# Designing a minibinder against a bacterial MarR family regulator

A tryptophan presents its broad indole ring from a helix of the target, a bacterial MarR family transcriptional regulator. Around it lie a phenylalanine, a leucine and threonines, bordered by positively charged lysines and arginines.

Target sequence: MSDQDMIVALHPDPAKQGTRVTKATYDSYRAALLQVIPAGADGVPFTALRELVLPHLPAGLSATTSPGWWTTTVKLDLEARGLIERVPGSKPQMVRRTAT

Starting minibinder, 67 residues: SPTQPEDDFEDAYELALNFIEGGGPPSQIARPLKTLIDAIAAAPPKTAKKLRKKLKKLLKKLLKKLA

Structure prediction before any mutation:
Amino acid sequence: MSDQDMIVALHPDPAKQGTRVTKATYDSYRAALLQVIPAGADGVPFTALRELVLPHLPAGLSATTSPGWWTTTVKLDLEARGLIERVPGSKPQMVRRTAT
Amino acid sequence: SPTQPEDDFEDAYELALNFIEGGGPPSQIARPLKTLIDAIAAAPPKTAKKLRKKLKKLLKKLLKKLA
Repeated sequence: MSDQDMIVALHPDPAKQGTRVTKATYDSYRAALLQVIPAGADGVPFTALRELVLPHLPAGLSATTSPGWWTTTVKLDLEARGLIERVPGSKPQMVRRTAT
Repeated sequence: SPTQPEDDFEDAYELALNFIEGGGPPSQIARPLKTLIDAIAAAPPKTAKKLRKKLKKLLKKLLKKLA
């Protein structure tokens, strides 16, 4: 894999290191997550994302990648970029699109 | 801004658990394990005790998977 095929998925805490991942897979999971994470105040459970994204992934990707690992990795990146956030005080963790 | 230890632990726990269940290159487990340990170290004593119990269960699953 060349550096051109990779992207660094960020962590929401700037003092923490990101995760170097395949850009093509990152892009697929990012697109799927943005389709399933709502703007509504209640959001969706973080642990549900691995199942929610499945219909929105390219054919076969869920069989060759770990959806739980990838949804979590990309969800952290979207939080770091300000596109999604934890619903304040939620237990279990709920995530939603940020207001713009 | 800094993230909270319990939240960092929760996210890293999910990464580690899914690596154990789904496999992958070693790089997918190394960072989550470090994050779990660091989160325990940063947490208040009562929380750290709870998080150590969760980490112990995770490590048992990992060792069983590797056997």

All structures here are computed, so every effect on binding is a prediction rather than a measurement.

Initially, the binder's first helix supplies most of the interface. Its Asp11 forms salt bridges with target Lys75 and Arg86, its Glu14 pairs with target Arg50, and its Leu15 and Asn18 rest against target Trp69. Each variant makes substitutions in the best binder so far, called the reference.

## 1. Ser1→Thr/Glu14→Asp

Here Ser1→Thr/Glu14→Asp sharply lowers predicted binding. In the reference, Ser1 only grazes the target, while Glu14 lies against target Phe46 and Thr72 and pairs with Arg50. The variant cannot be placed reliably. Aspartate keeps the charge but is one methylene shorter, so lost reach is a plausible cause, although the two substitutions are not separated.

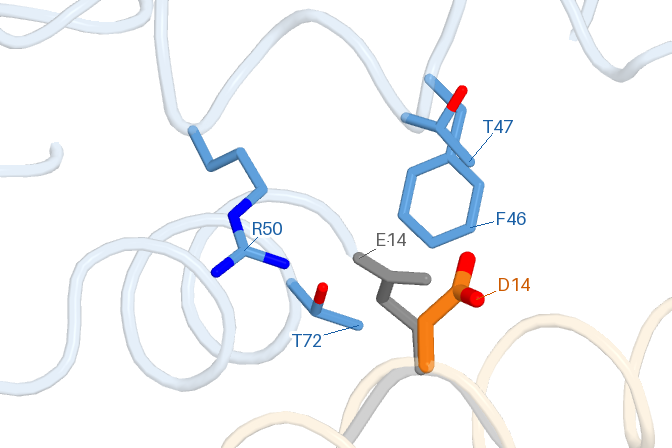
Glu14→Asp laid onto the reference pose, with the old side chain gray, the new one orange, and target Phe46, Thr47, Arg50 and Thr72 blue. In every panel, a dashed line is a polar contact in that particular model; the discussion ignores those that don't recur across predictions.

## 2. Gln4→Asn/Asp11→Asn/Thr35→Asp

Gln4→Asn/Asp11→Asn/Thr35→Asp is a predicted improvement on the reference. Asp35, on the binder's second helix, gains a salt bridge to target Lys16. Binder Asn11 gives up its predecessor's salt bridges, but hydrogen-bonds to target Lys75 and Gln93 and removes a negative charge near Glu79. Binder Asn4 just brushes target Arg86.

The pose also shifts, bringing binder Glu10 onto target Phe46 and releasing binder Thr3 from the target. No single substitution can take the credit, and all three carry forward.

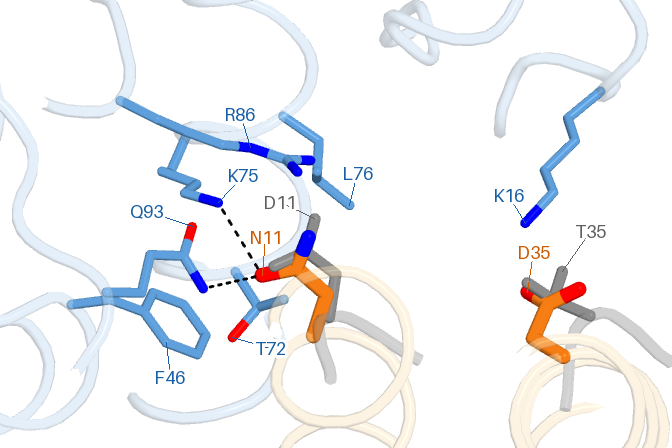
Asp11→Asn and Thr35→Asp with target Lys16, Phe46, Lys75, Leu76, Arg86 and Gln93.

## 3. Arg31→Gln

Versus the reference, the Arg31→Gln variant is predicted to be the stronger binder. Arg31, on the binder's second helix, hydrogen-bonds to the backbone of target Gln17, whereas glutamine finds no lasting partner. Binder Asn18 also loses its hydrogen bond to target Arg50. These losses do not explain the gain, though shedding positive charge near target Lys16 may help. Gln31 is kept.

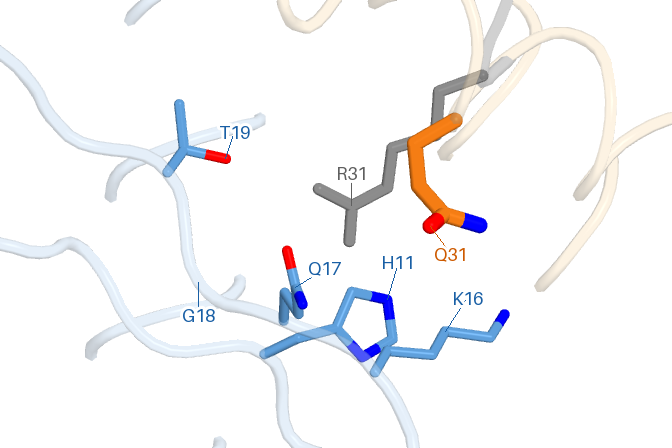
Arg31→Gln beside target His11, Lys16, Gln17, Gly18 and Thr19.

## 4. Glu14→Ala

The Glu14→Ala variant is expected to bind the target far worse. Binder Glu14 pairs with target Arg50 while fitting against Phe46, Gly68 and Thr72. Alanine removes the carboxylate and most of the chain that carries it, and no convincing complex emerges. Because this substitution comes alone, it is good evidence that Glu14 anchors the modeled interface.

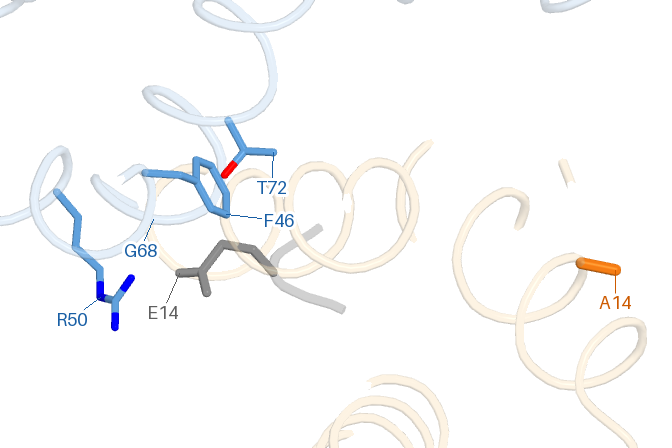
Glu14→Ala laid onto the reference pose, with target Phe46, Arg50, Gly68 and Thr72.

## 5. Asp8→Lys/Leu15→Phe/Gly23→Ala

For the Asp8→Lys/Leu15→Phe/Gly23→Ala variant, computed affinity falls steeply. In the reference, binder Asp8 skims target Arg86, binder Leu15 sits on target Trp69 and Thr72, and binder Gly23 lies in a loop without a stable contact. The variant's placement is uncertain. Lysine might repel the arginine, or alanine might strain the loop, but the causes cannot be untangled here.

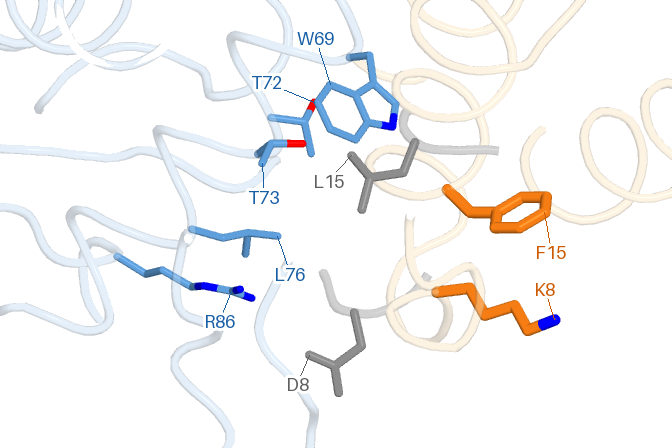
Leu15→Phe and Asp8→Lys with target Trp69, Thr72, Thr73, Leu76 and Arg86.

## 6. Gly23→Leu/Asp35→Arg

Modeled affinity with Gly23→Leu/Asp35→Arg shows a large decline from the reference. Binder Asp35 pairs with target Lys16, so arginine would turn attraction into repulsion. Binder Gly23 has no regular partner, but glycine permits backbone angles that leucine resists. Either substitution could be why the variant lacks a dependable pose.

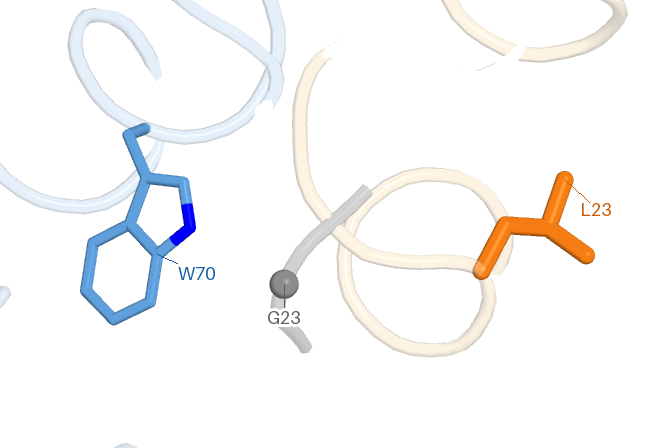
Gly23→Leu laid onto the reference pose, near target Trp70.

## 7. Glu14→Gln/Gln28→Glu

Here Glu14→Gln/Gln28→Glu greatly lowers predicted binding. Glutamine matches the length of binder Glu14 but lacks the charge for its salt bridge to target Arg50. Binder Gln28, in the loop after the first helix, has no persistent contact in this reference. The variant yields no trustworthy complex. The missing salt bridge is a reasonable suspect, though the loop's new charge may contribute.

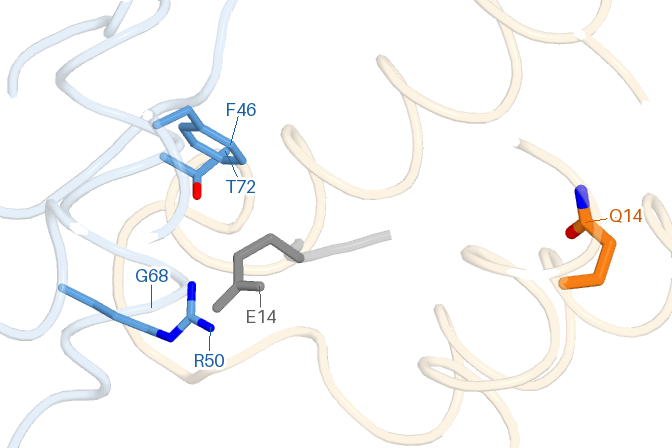
Glu14→Gln laid onto the reference pose, with target Phe46, Arg50, Gly68 and Thr72.

## 8. Leu15→Ile

Leu15→Ile is a predicted regression from the reference. Leucine touches both Trp69 and Thr72 on the target, while isoleucine keeps only Thr72. The side chains are isomers, but isoleucine branches nearer the backbone, which apparently puts its bulk in the wrong place to meet the indole.

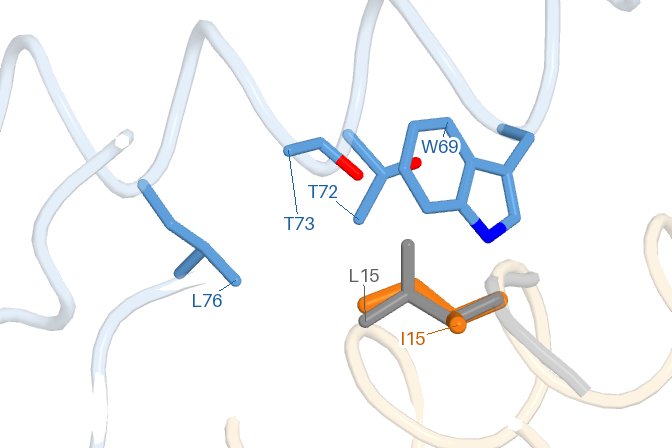
Leu15→Ile facing target Trp69, Thr72, Thr73 and Leu76.

## 9. Asp7→His/Asn11→Gln

Versus the reference, the Asp7→His/Asn11→Gln variant is modeled as a much weaker binder. Binder His7 loses aspartate's contact with target Arg86 and hydrogen-bonds to the backbone of target Ser90. Binder Gln11 retains the hydrogen bonds to target Lys75 and Gln93 but moves from Leu76 to Phe46. Removing an acid beside an arginine, lengthening position 11, or both may be responsible.

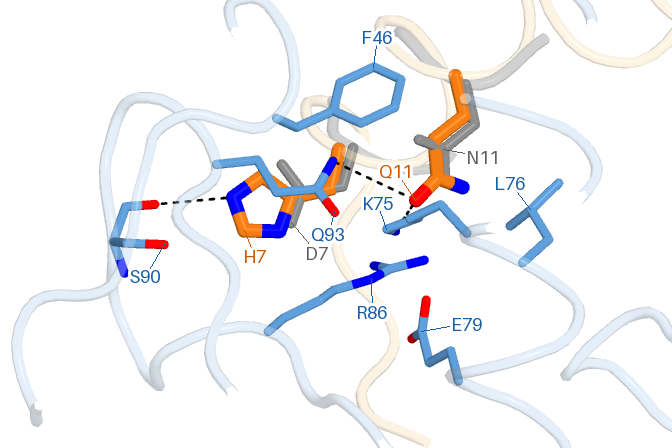
Asn11→Gln and Asp7→His with target Phe46, Lys75, Leu76, Arg86, Ser90 and Gln93.

## 10. Gln28→Phe

The Gln28→Phe variant is predicted to bind far worse. Binder Gln28 holds no firm contact in the reference, and the variant has no reliable placement, so contacts offer no explanation. Perhaps a rigid aromatic ring is hard to accommodate where this loop approaches the target.

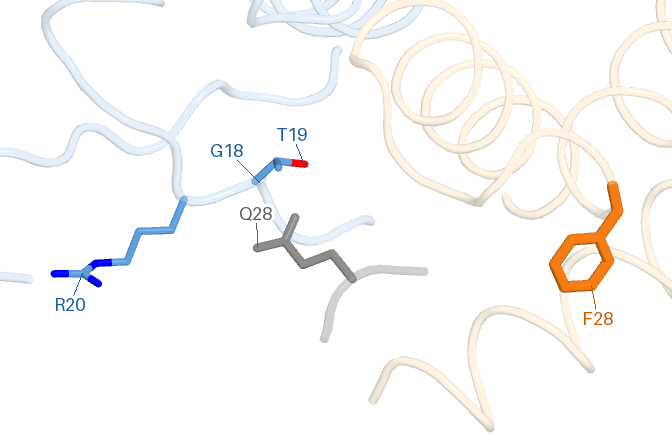
Gln28→Phe laid onto the reference pose, near target Gly18, Thr19 and Arg20.

## 11. Asn18→Gly/Arg52→Lys

For the Asn18→Gly/Arg52→Lys variant, computed affinity rises. Binder Asn18 hydrogen-bonds to target Ser66 and leans on Gly68 and Trp69. Glycine gives up that packing and bonds to Ser66 through its backbone, while binder Gln28 reaches target Trp69. Removing the side chain may let the surfaces settle together differently. Binder position 52, on the third helix, engages the target in neither model, but an indirect effect remains possible. Both substitutions carry forward.

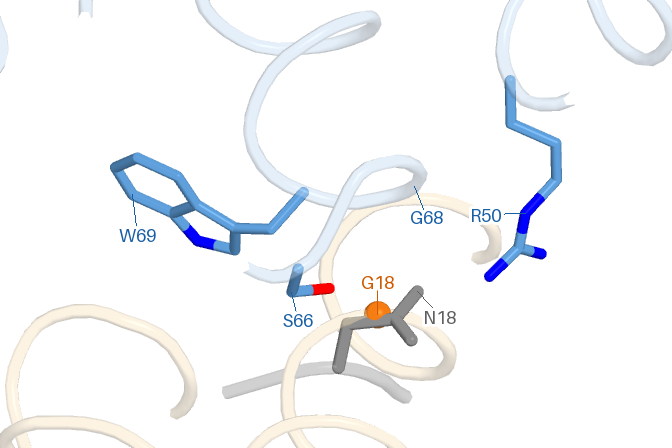
Asn18→Gly beside target Arg50, Ser66, Gly68 and Trp69.

## 12. Phe19→Ile

Modeled affinity with Phe19→Ile improves over the reference. Phenylalanine only grazes target Ser66 and Trp69, whereas the smaller isoleucine settles against Trp69. Binder Pro25 also meets that ring, binder Gln28 moves to target Thr19, and binder Gln31 reaches target Lys16, although the hydrogen bond to Ser66 disappears. The gain probably reflects a better fit across this whole region. Ile19 joins the reference.

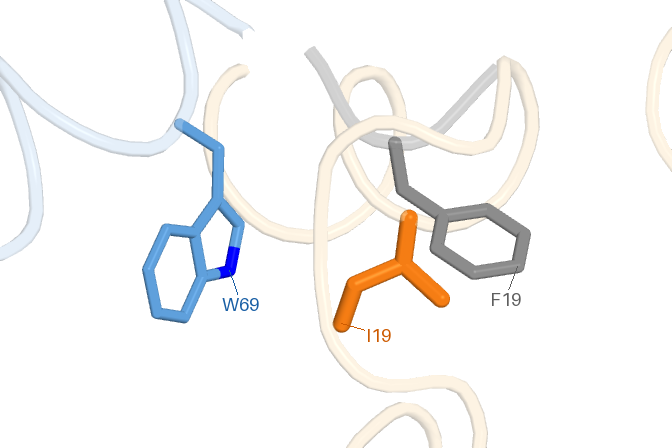
Phe19→Ile next to target Trp69.

## 13. Asn11→Asp/Ser27→Glu

Here Asn11→Asp/Ser27→Glu raises predicted binding. Binder Asp11 restores the salt bridges to target Lys75 and Arg86 while keeping its contacts with Leu76 and Gln93. Those attractions plausibly outweigh repulsion from target Glu79. Binder Glu27 has no fixed partner, though its charge may suit this basic surface. Both are kept.

Notice that Asn11 arrived in a favorable group in variant 2. Belonging to such a group does not show that a substitution helps.

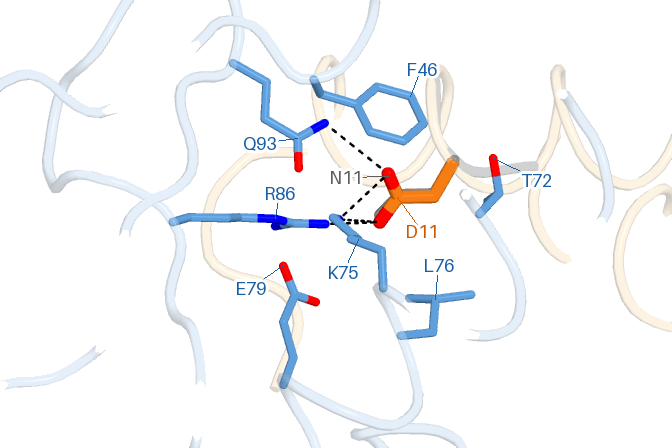
Asn11→Asp among target Lys75, Leu76, Glu79, Arg86 and Gln93.

## 14. Asp8→Trp/Gln28→Asn

Asp8→Trp/Gln28→Asn is a large predicted regression. In this reference, binder Asp8 forms a salt bridge with target Arg86, and binder Gln28 hydrogen-bonds to target Thr19. Tryptophan cannot supply the charge, and asparagine may be too short for the hydrogen bond. With no credible pose for the variant, both explanations remain tentative.

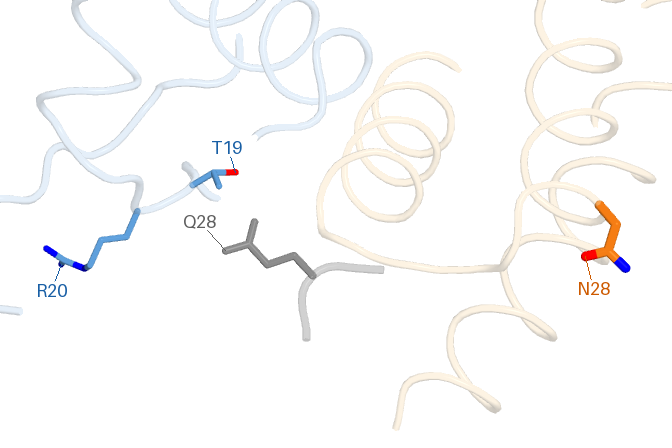
Gln28→Asn laid onto the reference pose, beside target Thr19 and Arg20.

## 15. Asp11→Gln/Gly24→Gln

Versus the reference, the Asp11→Gln/Gly24→Gln variant is expected to be the weaker binder. Binder Gln11 hydrogen-bonds to target Lys75 and Gln93, but loses the salt bridges and leaves Leu76 for Phe46 and Thr72. Binder Gln24 gains contact with target Trp69 as binder Pro25 loses it. The loop seems merely to trade contacts, leaving the lost charge pairing uncompensated.

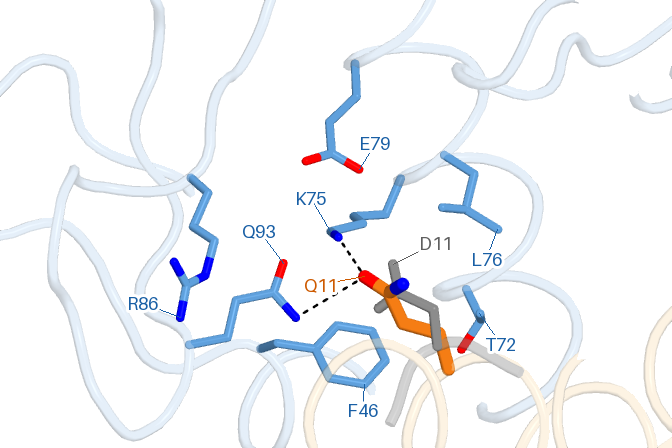
Asp11→Gln with target Phe46, Thr72, Lys75, Leu76, Arg86 and Gln93.

## 16. Leu15→Asn

The Leu15→Asn variant is computed to bind far worse. Leucine's close fit against target Trp69 and Thr72 dwindles to a glancing contact, and a new contact between binder Glu14 and target Thr47 does not make up for it. A polar amide is costly to remove from water and probably covers this nonpolar patch poorly.

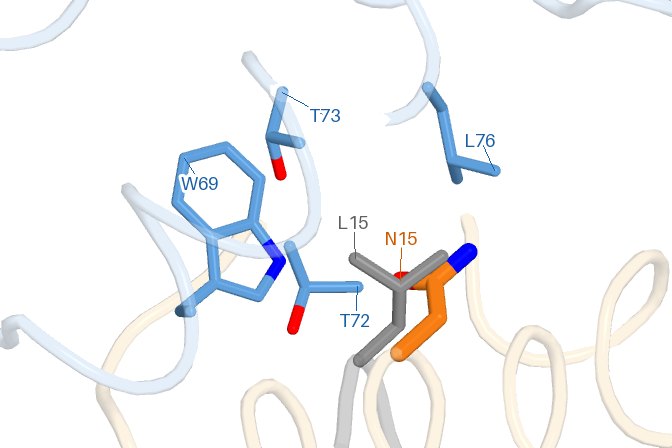
Leu15→Asn facing target Trp69, Thr72, Thr73 and Leu76.

## 17. Asp11→Tyr

For the Asp11→Tyr variant, predicted affinity falls sharply. Tyrosine spreads over target Phe46, Thr72, Leu76 and Gln93 and hydrogen-bonds to Lys75 and Gln93. However, the salt bridges from binder Asp11 and Asp8 vanish, with binder Asp7 taking over at target Arg86. More packing apparently cannot replace a compact residue suited to this charged site.

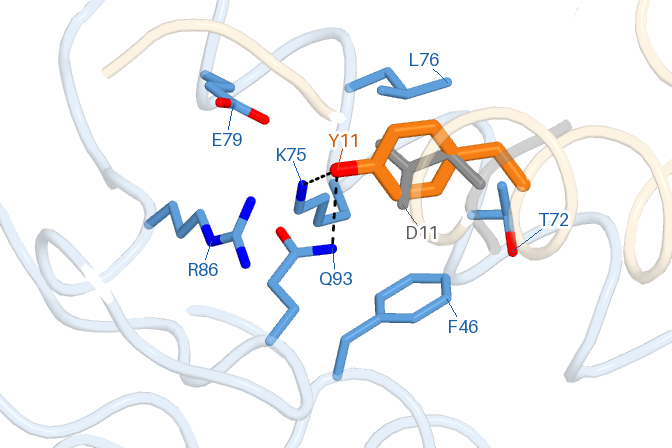
Asp11→Tyr with target Phe46, Thr72, Lys75, Leu76, Arg86 and Gln93.

## 18. Asp8→Pro/Glu14→Met

Modeled affinity with Asp8→Pro/Glu14→Met declines steeply. Methionine lies against target Phe46, Thr47, Arg50 and Thr72 but cannot form glutamate's salt bridge. Proline gives up the bridge to target Arg86, which binder Asp7 picks up, and may disturb the first helix. The result fits a need for charge at binder position 14 without isolating it.

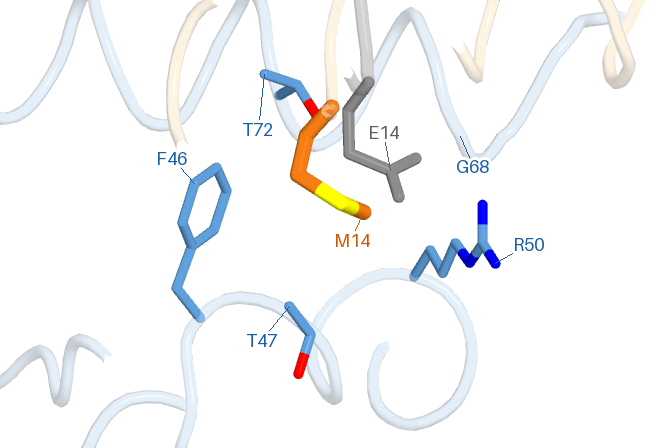
Glu14→Met with target Phe46, Thr47, Arg50, Gly68 and Thr72.

## 19. Leu15→Phe

Here Leu15→Phe keeps predicted binding about steady. Phenylalanine preserves the contacts with target Trp69 and Thr72 and extends to Thr73, with no clear benefit, so leucine stays. This tolerance suggests that the other substitutions drove the decline in variant 5, although the reference has changed since then.

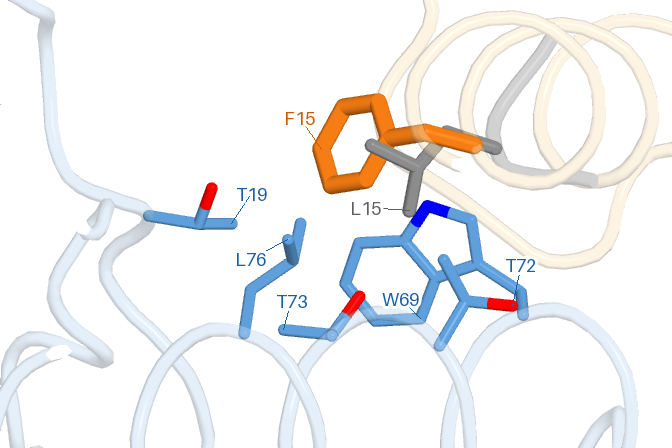
Leu15→Phe with target Thr19, Trp69, Thr72, Thr73 and Leu76.

## The final design

The best design is variant 13, predicted to bind far better than the start, with a confidently modeled interface. It carries Gln4→Asn/Asn18→Gly/Phe19→Ile/Ser27→Glu/Arg31→Gln/Thr35→Asp/Arg52→Lys.

Final sequence: SPTNPEDDFEDAYELALGIIEGGGPPEQIAQPLKDLIDAIAAAPPKTAKKLKKKLKKLLKKLLKKLA

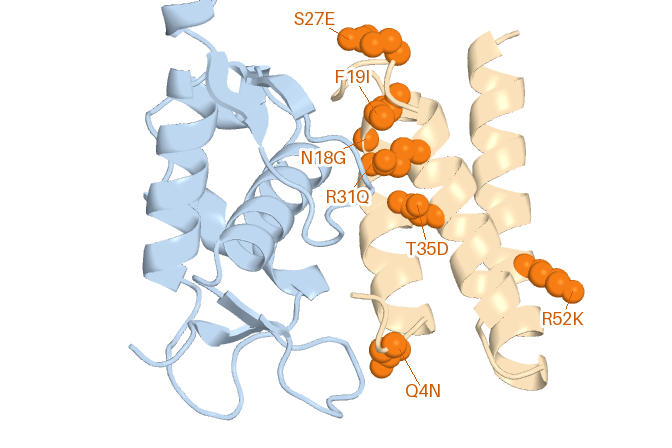
The final complex, with the target pale blue, the binder pale orange, and side chains that differ from the start as orange spheres.

## What this target wants from a binder

The predictions favor an acidic first helix whose side chains have the right reach. Binder position 14 wants glutamate, long enough to lie on target Phe46 and Thr72 and charged to pair with Arg50. Binder position 11 wants a short polar residue, preferably aspartate for target Lys75 and Arg86. Binder Asp7, Asp8 and Glu10 add support around target Arg86 and Gln93, while binder Gln31 and Asp35 meet target Lys16.

At target Trp69, the models favor leucine or phenylalanine at binder position 15, with Gly18, Ile19 and Pro25 on the binder nearby and its Gln28 free to reach target Thr19.

They disfavor shortening or neutralizing binder Glu14, enlarging position 11, placing a polar or β-branched residue at 15, and putting phenylalanine at 28. Positive charge at binder positions 8 or 35 and replacement of the loop glycines also look risky, though that evidence comes only from combined substitutions.